# Reading a nanobody interface on a STAS/SEC14 domain protein

## The surface and the starting design

The surface covered by the binder joins a stretch of beta sheet, neighbouring loops and a helix near the target's C-terminus. The strands mix charged, polar and aliphatic side chains, while the helix displays aromatic rings. The target is a STAS/SEC14 domain-containing protein from an unclassified Colwellia, and the binder is a 118-residue nanobody (VHH).

Target sequence: MKHQLSFATVNVLSDGIAEIIITEGIEVSMEMLDEFDAFLSQHLSDHFALLINKVHSYNYTFEAKMTMASHENLIAIAVIVYKEADKKIINDVMALRAIDDWNLKTFSALELGWQQGYDWLQTELDLLVI

Starting nanobody: EVQLVESGGGLVQAGGSLRLSCAASGSTVEAIFRRWYRQAPGKQRELVASIHYSDIIEYVDSVKGRFTISRDNAENTLYLQMNSLKPEDTAVYYCWDLYLRDGLSEYWGQGTQVTVSS

Numbering is sequential along each chain and follows no antibody scheme. All structures and outcomes here are computed predictions, untested by experiment.

In the nanobody's first binding loop, CDR1, E30 forms a salt bridge with target K2, I32 and F33 rest against target W114, and R35 hydrogen-bonds to the backbone of target E111. CDR2 lies over the strands and adjoining loops, where binder H52 hydrogen-bonds to target E19. CDR3 brings its L98, L100 and L104 to the helix. Each step modifies the best design so far.

## Step 1: E30->D and Y53->E

This double mutant should bind the target far less avidly than the starting design. Originally, binder E30 pairs with target K2, while binder Y53 lies against target K2 and N11 and hydrogen-bonds to K2 through its backbone. The mutant cannot be placed reliably on the target. Acids near a lysine sound attractive, but shorter reach at 30 or the missing ring at 53 may outweigh the extra charge. Both changes are dropped.

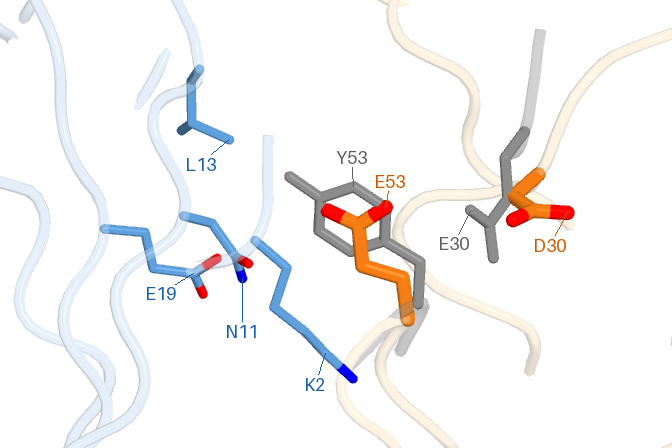
Y53->E and E30->D near target K2, N11, L13 and E19, with old side chains gray, new ones orange and target residues blue. Throughout, dashed lines are the polar contacts of just the one model drawn; some don't hold up in repeat predictions, and the text doesn't count them.

## Step 2: E30->Y

Predicted binding strength for the E30->Y variant is lower than for the starting design. Tyrosine is neutral and cannot replace the salt bridge to target K2, and no dependable binding arrangement emerges. Loss of that charge pair is a plausible cause. Binder E30 stays.

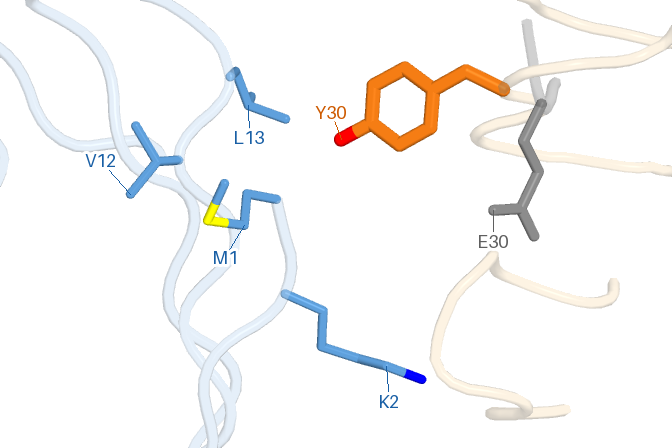
E30->Y beside target M1, K2, V12 and L13.

## Step 3: S54->K

Of the starting design and the S54->K variant, the better predicted binder is the starting design, by a wide margin. Binder S54 in CDR2 hydrogen-bonds to target N11; with lysine there, the nanobody's placement becomes uncertain. A long, positive side chain may crowd the strands or be repelled by target K2. The change is discarded.

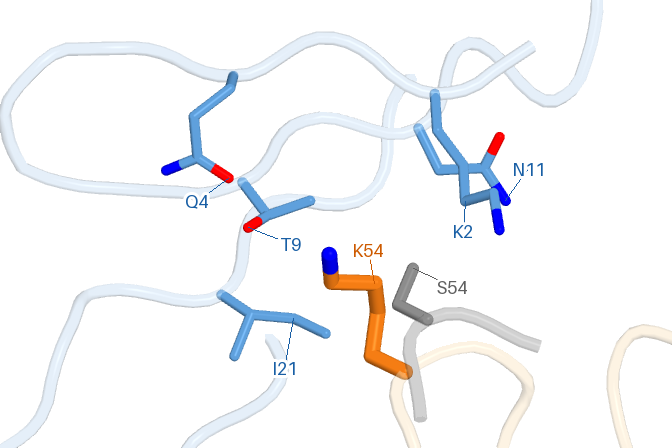
S54->K among target K2, Q4, T9, N11 and I21.

## Step 4: Y53->W

With Y53->W, binding is expected to increase relative to the starting design. Like the tyrosine, tryptophan lies against target K2 and N11, but it also reaches T9, E19 and I21. A hydrogen bond to target E19 replaces the backbone bond to K2.

The larger ring system, with an NH suited to a carboxylate, probably covers the sheet well enough to offset another loss, the hydrogen bond from binder S54 to target N11. This variant becomes the best design so far.

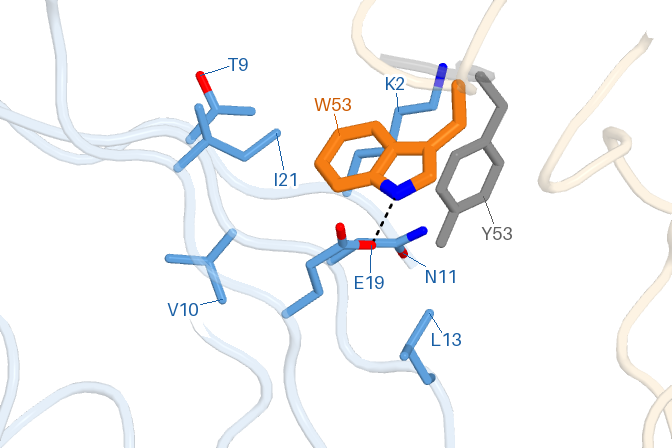
Y53->W with target K2, T9, N11, E19 and I21.

## Step 5: I56->M and L104->V

This mutant should bind much less avidly than the best design so far. Binder I56 in CDR2 sits against target I21 and V55, and binder L104 against target Q115 and Y118. After the changes, no convincing complex is found. Flexible methionine may fit less snugly than branched isoleucine, and valine may fall short of the helix, but their effects cannot be separated. Neither is kept.

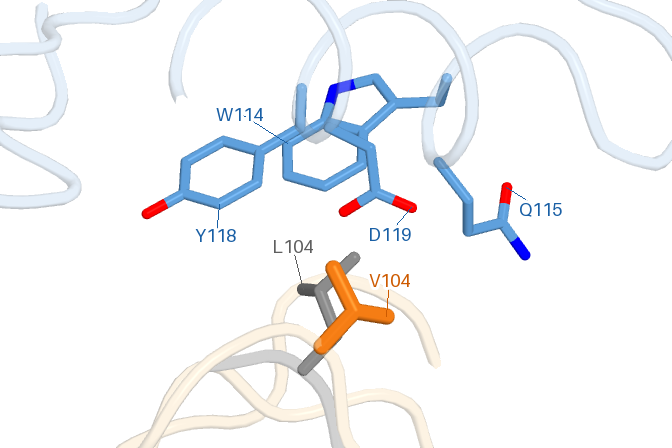
L104->V facing target W114, Q115, Y118 and D119.

## Step 6: L100->F

Modelled binding for the L100->F variant is far weaker than for the best design so far. Leucine at this CDR3 position touches target L13 and Y118; phenylalanine keeps both and adds S14. The contacts do not explain the loss, though a rigid ring may sit awkwardly between strand and helix. Touching more residues need not mean fitting better, and binder L100 stays.

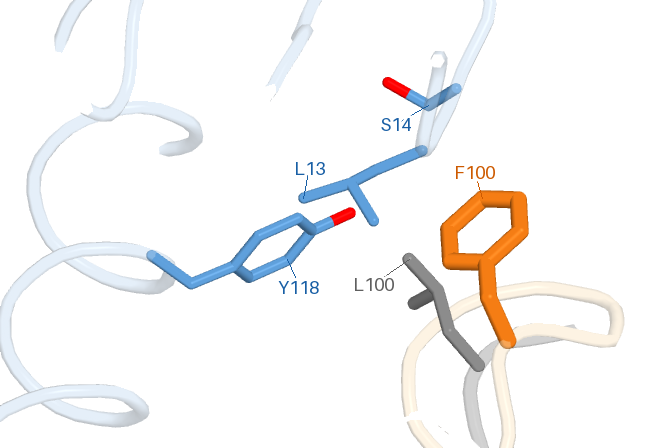
L100->F beside target L13, S14 and Y118.

## Step 7: I32->L and L98->T

Between this variant and the best design so far, the predictions strongly favor the latter. Binder I32 and L98 both lean on target W114, and L98 also meets target Q115. The variant has no trustworthy placement. Shifting the branch at 32, or putting a smaller, polar residue at 98, could loosen the fit around the helix. Both changes are dropped.

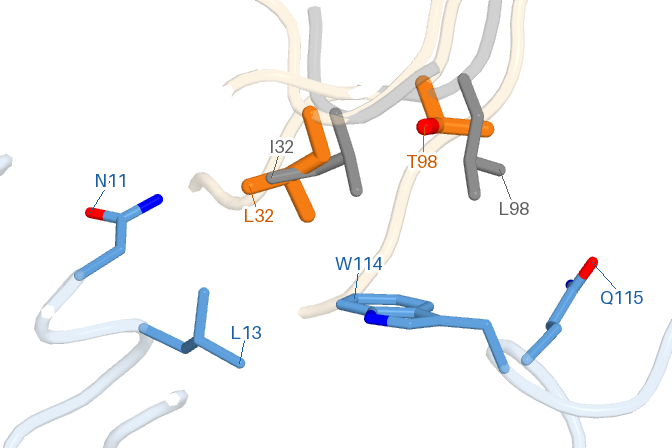
I32->L and L98->T near target N11, L13, W114 and Q115.

## Step 8: E30->L and I56->M

With these changes, binding is expected to fall sharply relative to the best design so far. Leucine removes the charge that pairs with target K2, methionine alters the side chain facing target I21 and V55, and the bound arrangement is unresolved. Step 2 makes position 30 a reasonable suspect, but methionine also appears in step 5, so either could contribute. Neither is retained.

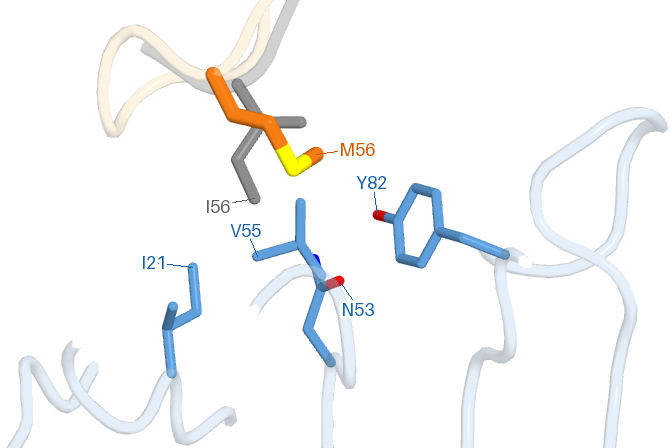
I56->M among target I21, N53, V55 and Y82.

## Step 9: D102->N and L104->F

This CDR3 mutant should bind more avidly than the best design so far. Where binder L104 meets target Q115 and Y118, phenylalanine extends to W114 and D119 as well, although binder L98 loses contact with target W114. Binder residue 102 makes no lasting contact in either form.

A ring settling beside the helix's own aromatics is the likelier explanation, but removing the negative charge at 102 could also matter. Both changes are carried forward alongside W53.

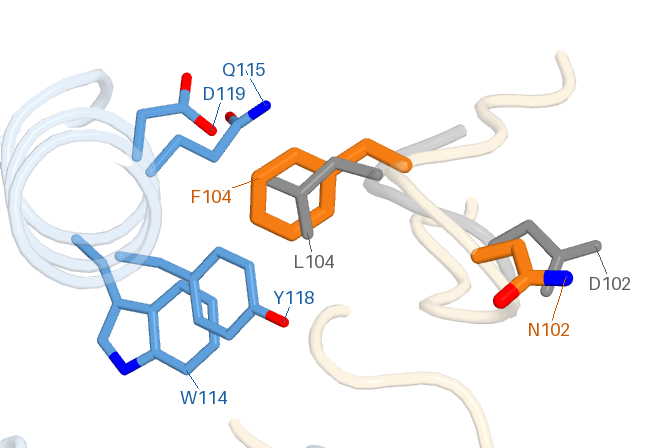
L104->F and D102->N with target W114, Q115, Y118 and D119.

## Step 10: R35->K and F104->R

Computed binding strength for this variant is lower than for the best design so far. Binder R35 rests on target E111 and hydrogen-bonds to its backbone, whereas lysine only grazes it. Arginine at 104 keeps target Q115 and forms a salt bridge with D119, but gives up W114 and Y118.

Other contacts shift too: binder I32, W96 and L100 gain target L13, Q115 and W114 respectively, while binder L98 loses Q115. The gains apparently fail to repay the lost packing and hydrogen bond, and both changes are discarded.

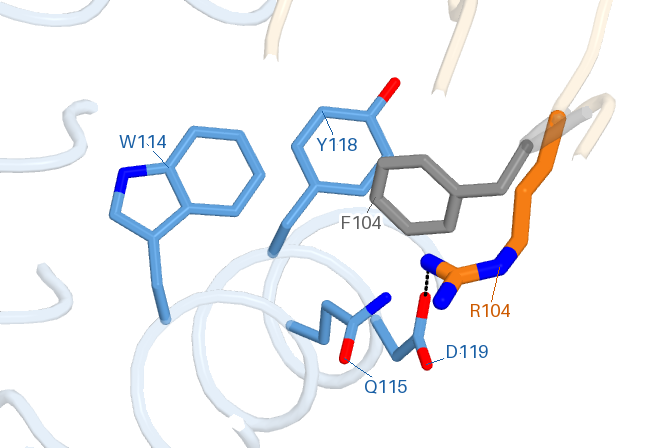
F104->R facing target W114, Q115, Y118 and D119.

## Step 11: R35->K and L98->R

Of this variant and the best design so far, the latter is by far the better predicted binder. The changes affect binder R35's hold on target E111 and binder L98's contact with target Q115, and no reliable complex results. Lysine lacks arginine's flat array of hydrogen-bond donors, while arginine at 98 may force bulk and charge into a leucine-sized space. Neither change is kept.

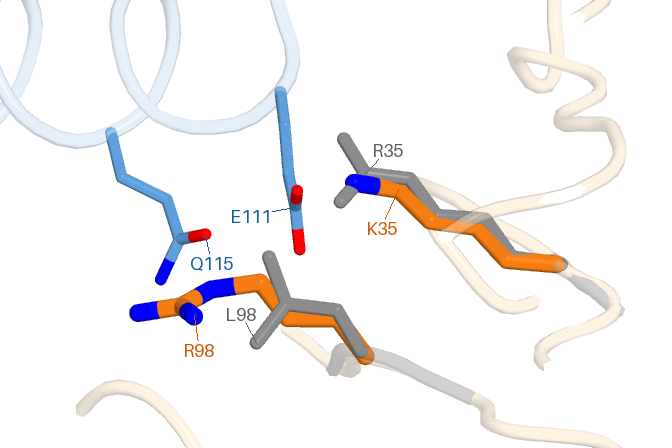
L98->R and R35->K near target E111 and Q115, with the variant laid onto the earlier design's pose.

## Step 12: F33->Y and E58->D

With this pair, binding is expected to drop steeply relative to the best design so far. Tyrosine at 33 still lies against target W114, but shortening the acid at 58 leaves only a glancing contact with target Y82. Binder framework R71 also comes close to target K2, pairing like charges. That repulsion, the thinner contact or a poorly accommodated hydroxyl could each be costly. Binder F33 and E58 stay.

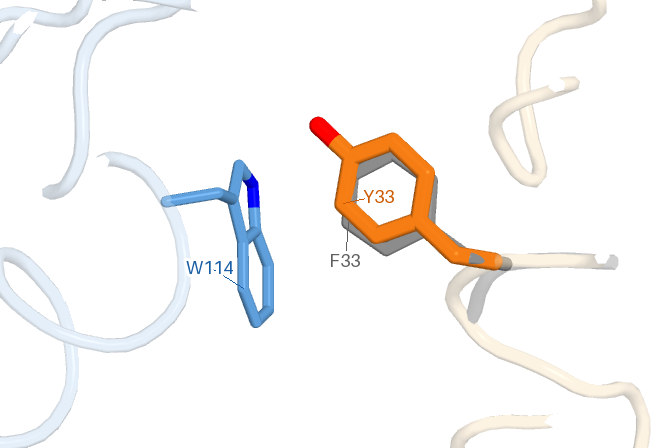
F33->Y beside target W114.

## Step 13: R35->N and S54->L

This mutant should bind far less avidly than the best design so far. Beforehand, binder R35 bonds to target E111, and binder S54 only brushes target I21; afterwards, the nanobody's position is uncertain. Asparagine may be too short to reach E111, and leucine may crowd the strands, as suggested for lysine in step 3. Both changes are dropped.

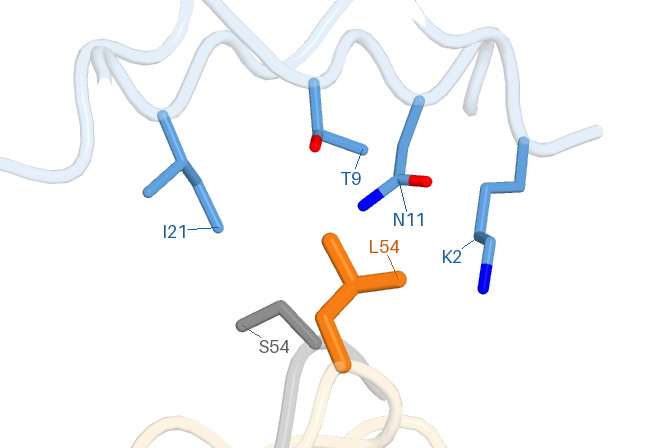
S54->L among target K2, T9, N11 and I21.

## Step 14: W53->Y and F104->Y

Predicted binding for this variant is much weaker than for the best design so far. Reverting binder W53 removes the ring system that reaches target T9, E19 and I21, while tyrosine at 104 adds a hydroxyl to the ring lying on the helix. No dependable placement emerges. Step 4 suggests that the reversion is costly, but the hydroxyl's own effect is unknown. Binder W53 and F104 remain.

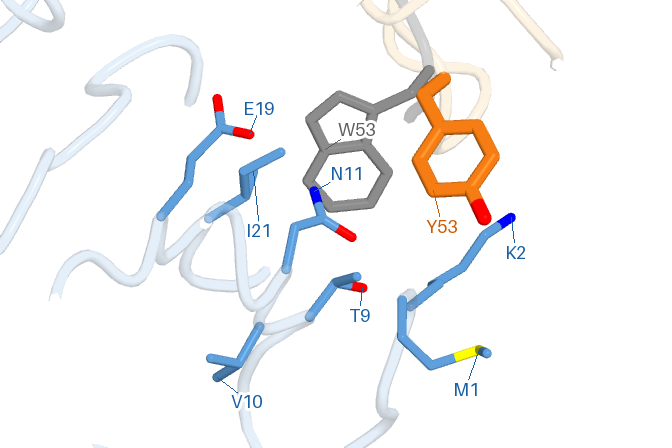
W53->Y with target K2, T9, N11, E19 and I21.

## Step 15: S54->A and S105->E

Of this variant and the best design so far, the better predicted binder is the variant. Alanine at 54 just skims target I21, as serine does, and binder residue 105 in CDR3 has no persistent target contact before or after. The contacts do not explain the gain; loop shape or overall charge might. Both changes are kept, with neither credited alone.

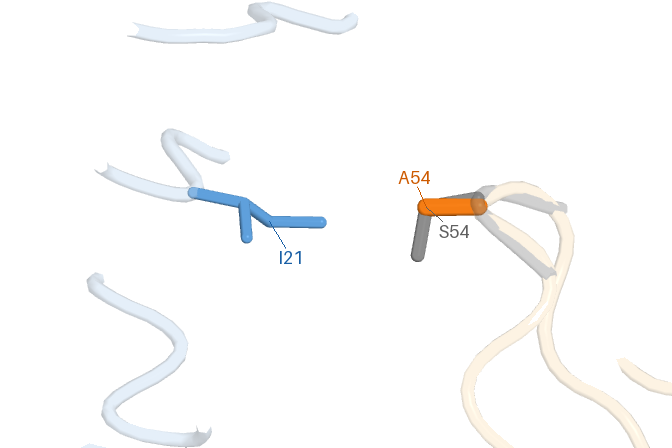
S54->A beside target I21.

## The resulting design

The best design overall carries Y53->W, S54->A, D102->N, L104->F and S105->E. It is predicted to bind far better than the starting design, and its interface is modelled with confidence.

Final nanobody: EVQLVESGGGLVQAGGSLRLSCAASGSTVEAIFRRWYRQAPGKQRELVASIHWADIIEYVDSVKGRFTISRDNAENTLYLQMNSLKPEDTAVYYCWDLYLRNGFEEYWGQGTQVTVSS

In this complex, binder framework Y37 also hydrogen-bonds to target E111, and binder I56 reaches target Y82. Binder R71 lies near target K2, so that like-charge approach is unlikely to explain step 12 by itself.

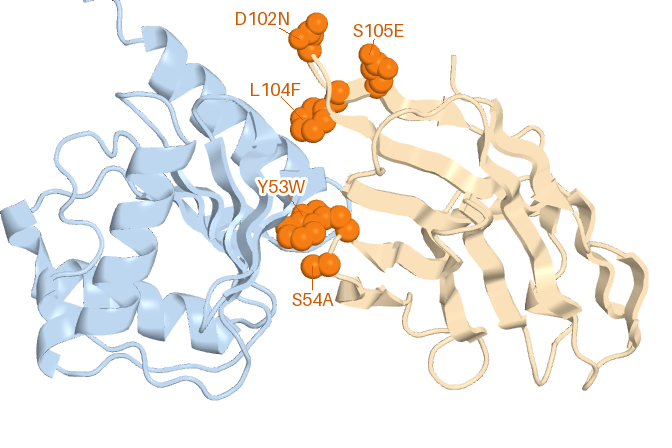
The whole final complex, with the target pale blue, the binder pale orange and side chains that differ from the start as orange spheres.

## What this target wants from a binder

The predictions favor broad aromatic contact on both the sheet and the helix. Tryptophan at binder position 53 spans the strands and hydrogen-bonds to target E19, and it is the only gain traced to a single change. Phenylalanine at 104, introduced together with N102, lies against target W114, Q115, Y118 and D119.

Around these, the favored design keeps hydrophobic I32 and F33 on target W114, I56 on target I21, V55 and Y82, L98 on target Q115, and L100 between target L13 and Y118. Its polar side chains include E30 at target K2, R35 and Y37 at target E111, H52 at target E19 and E58 at target Y82. Binder position 54 appears best kept small.

The predictions argue against tyrosine at 30, lysine at 54 and phenylalanine at 100. Less certainly, because the evidence comes from paired changes, they disfavor replacing binder R35 or L98, removing the ring at 104, and even mild-looking swaps at 32, 33, 56 and 58.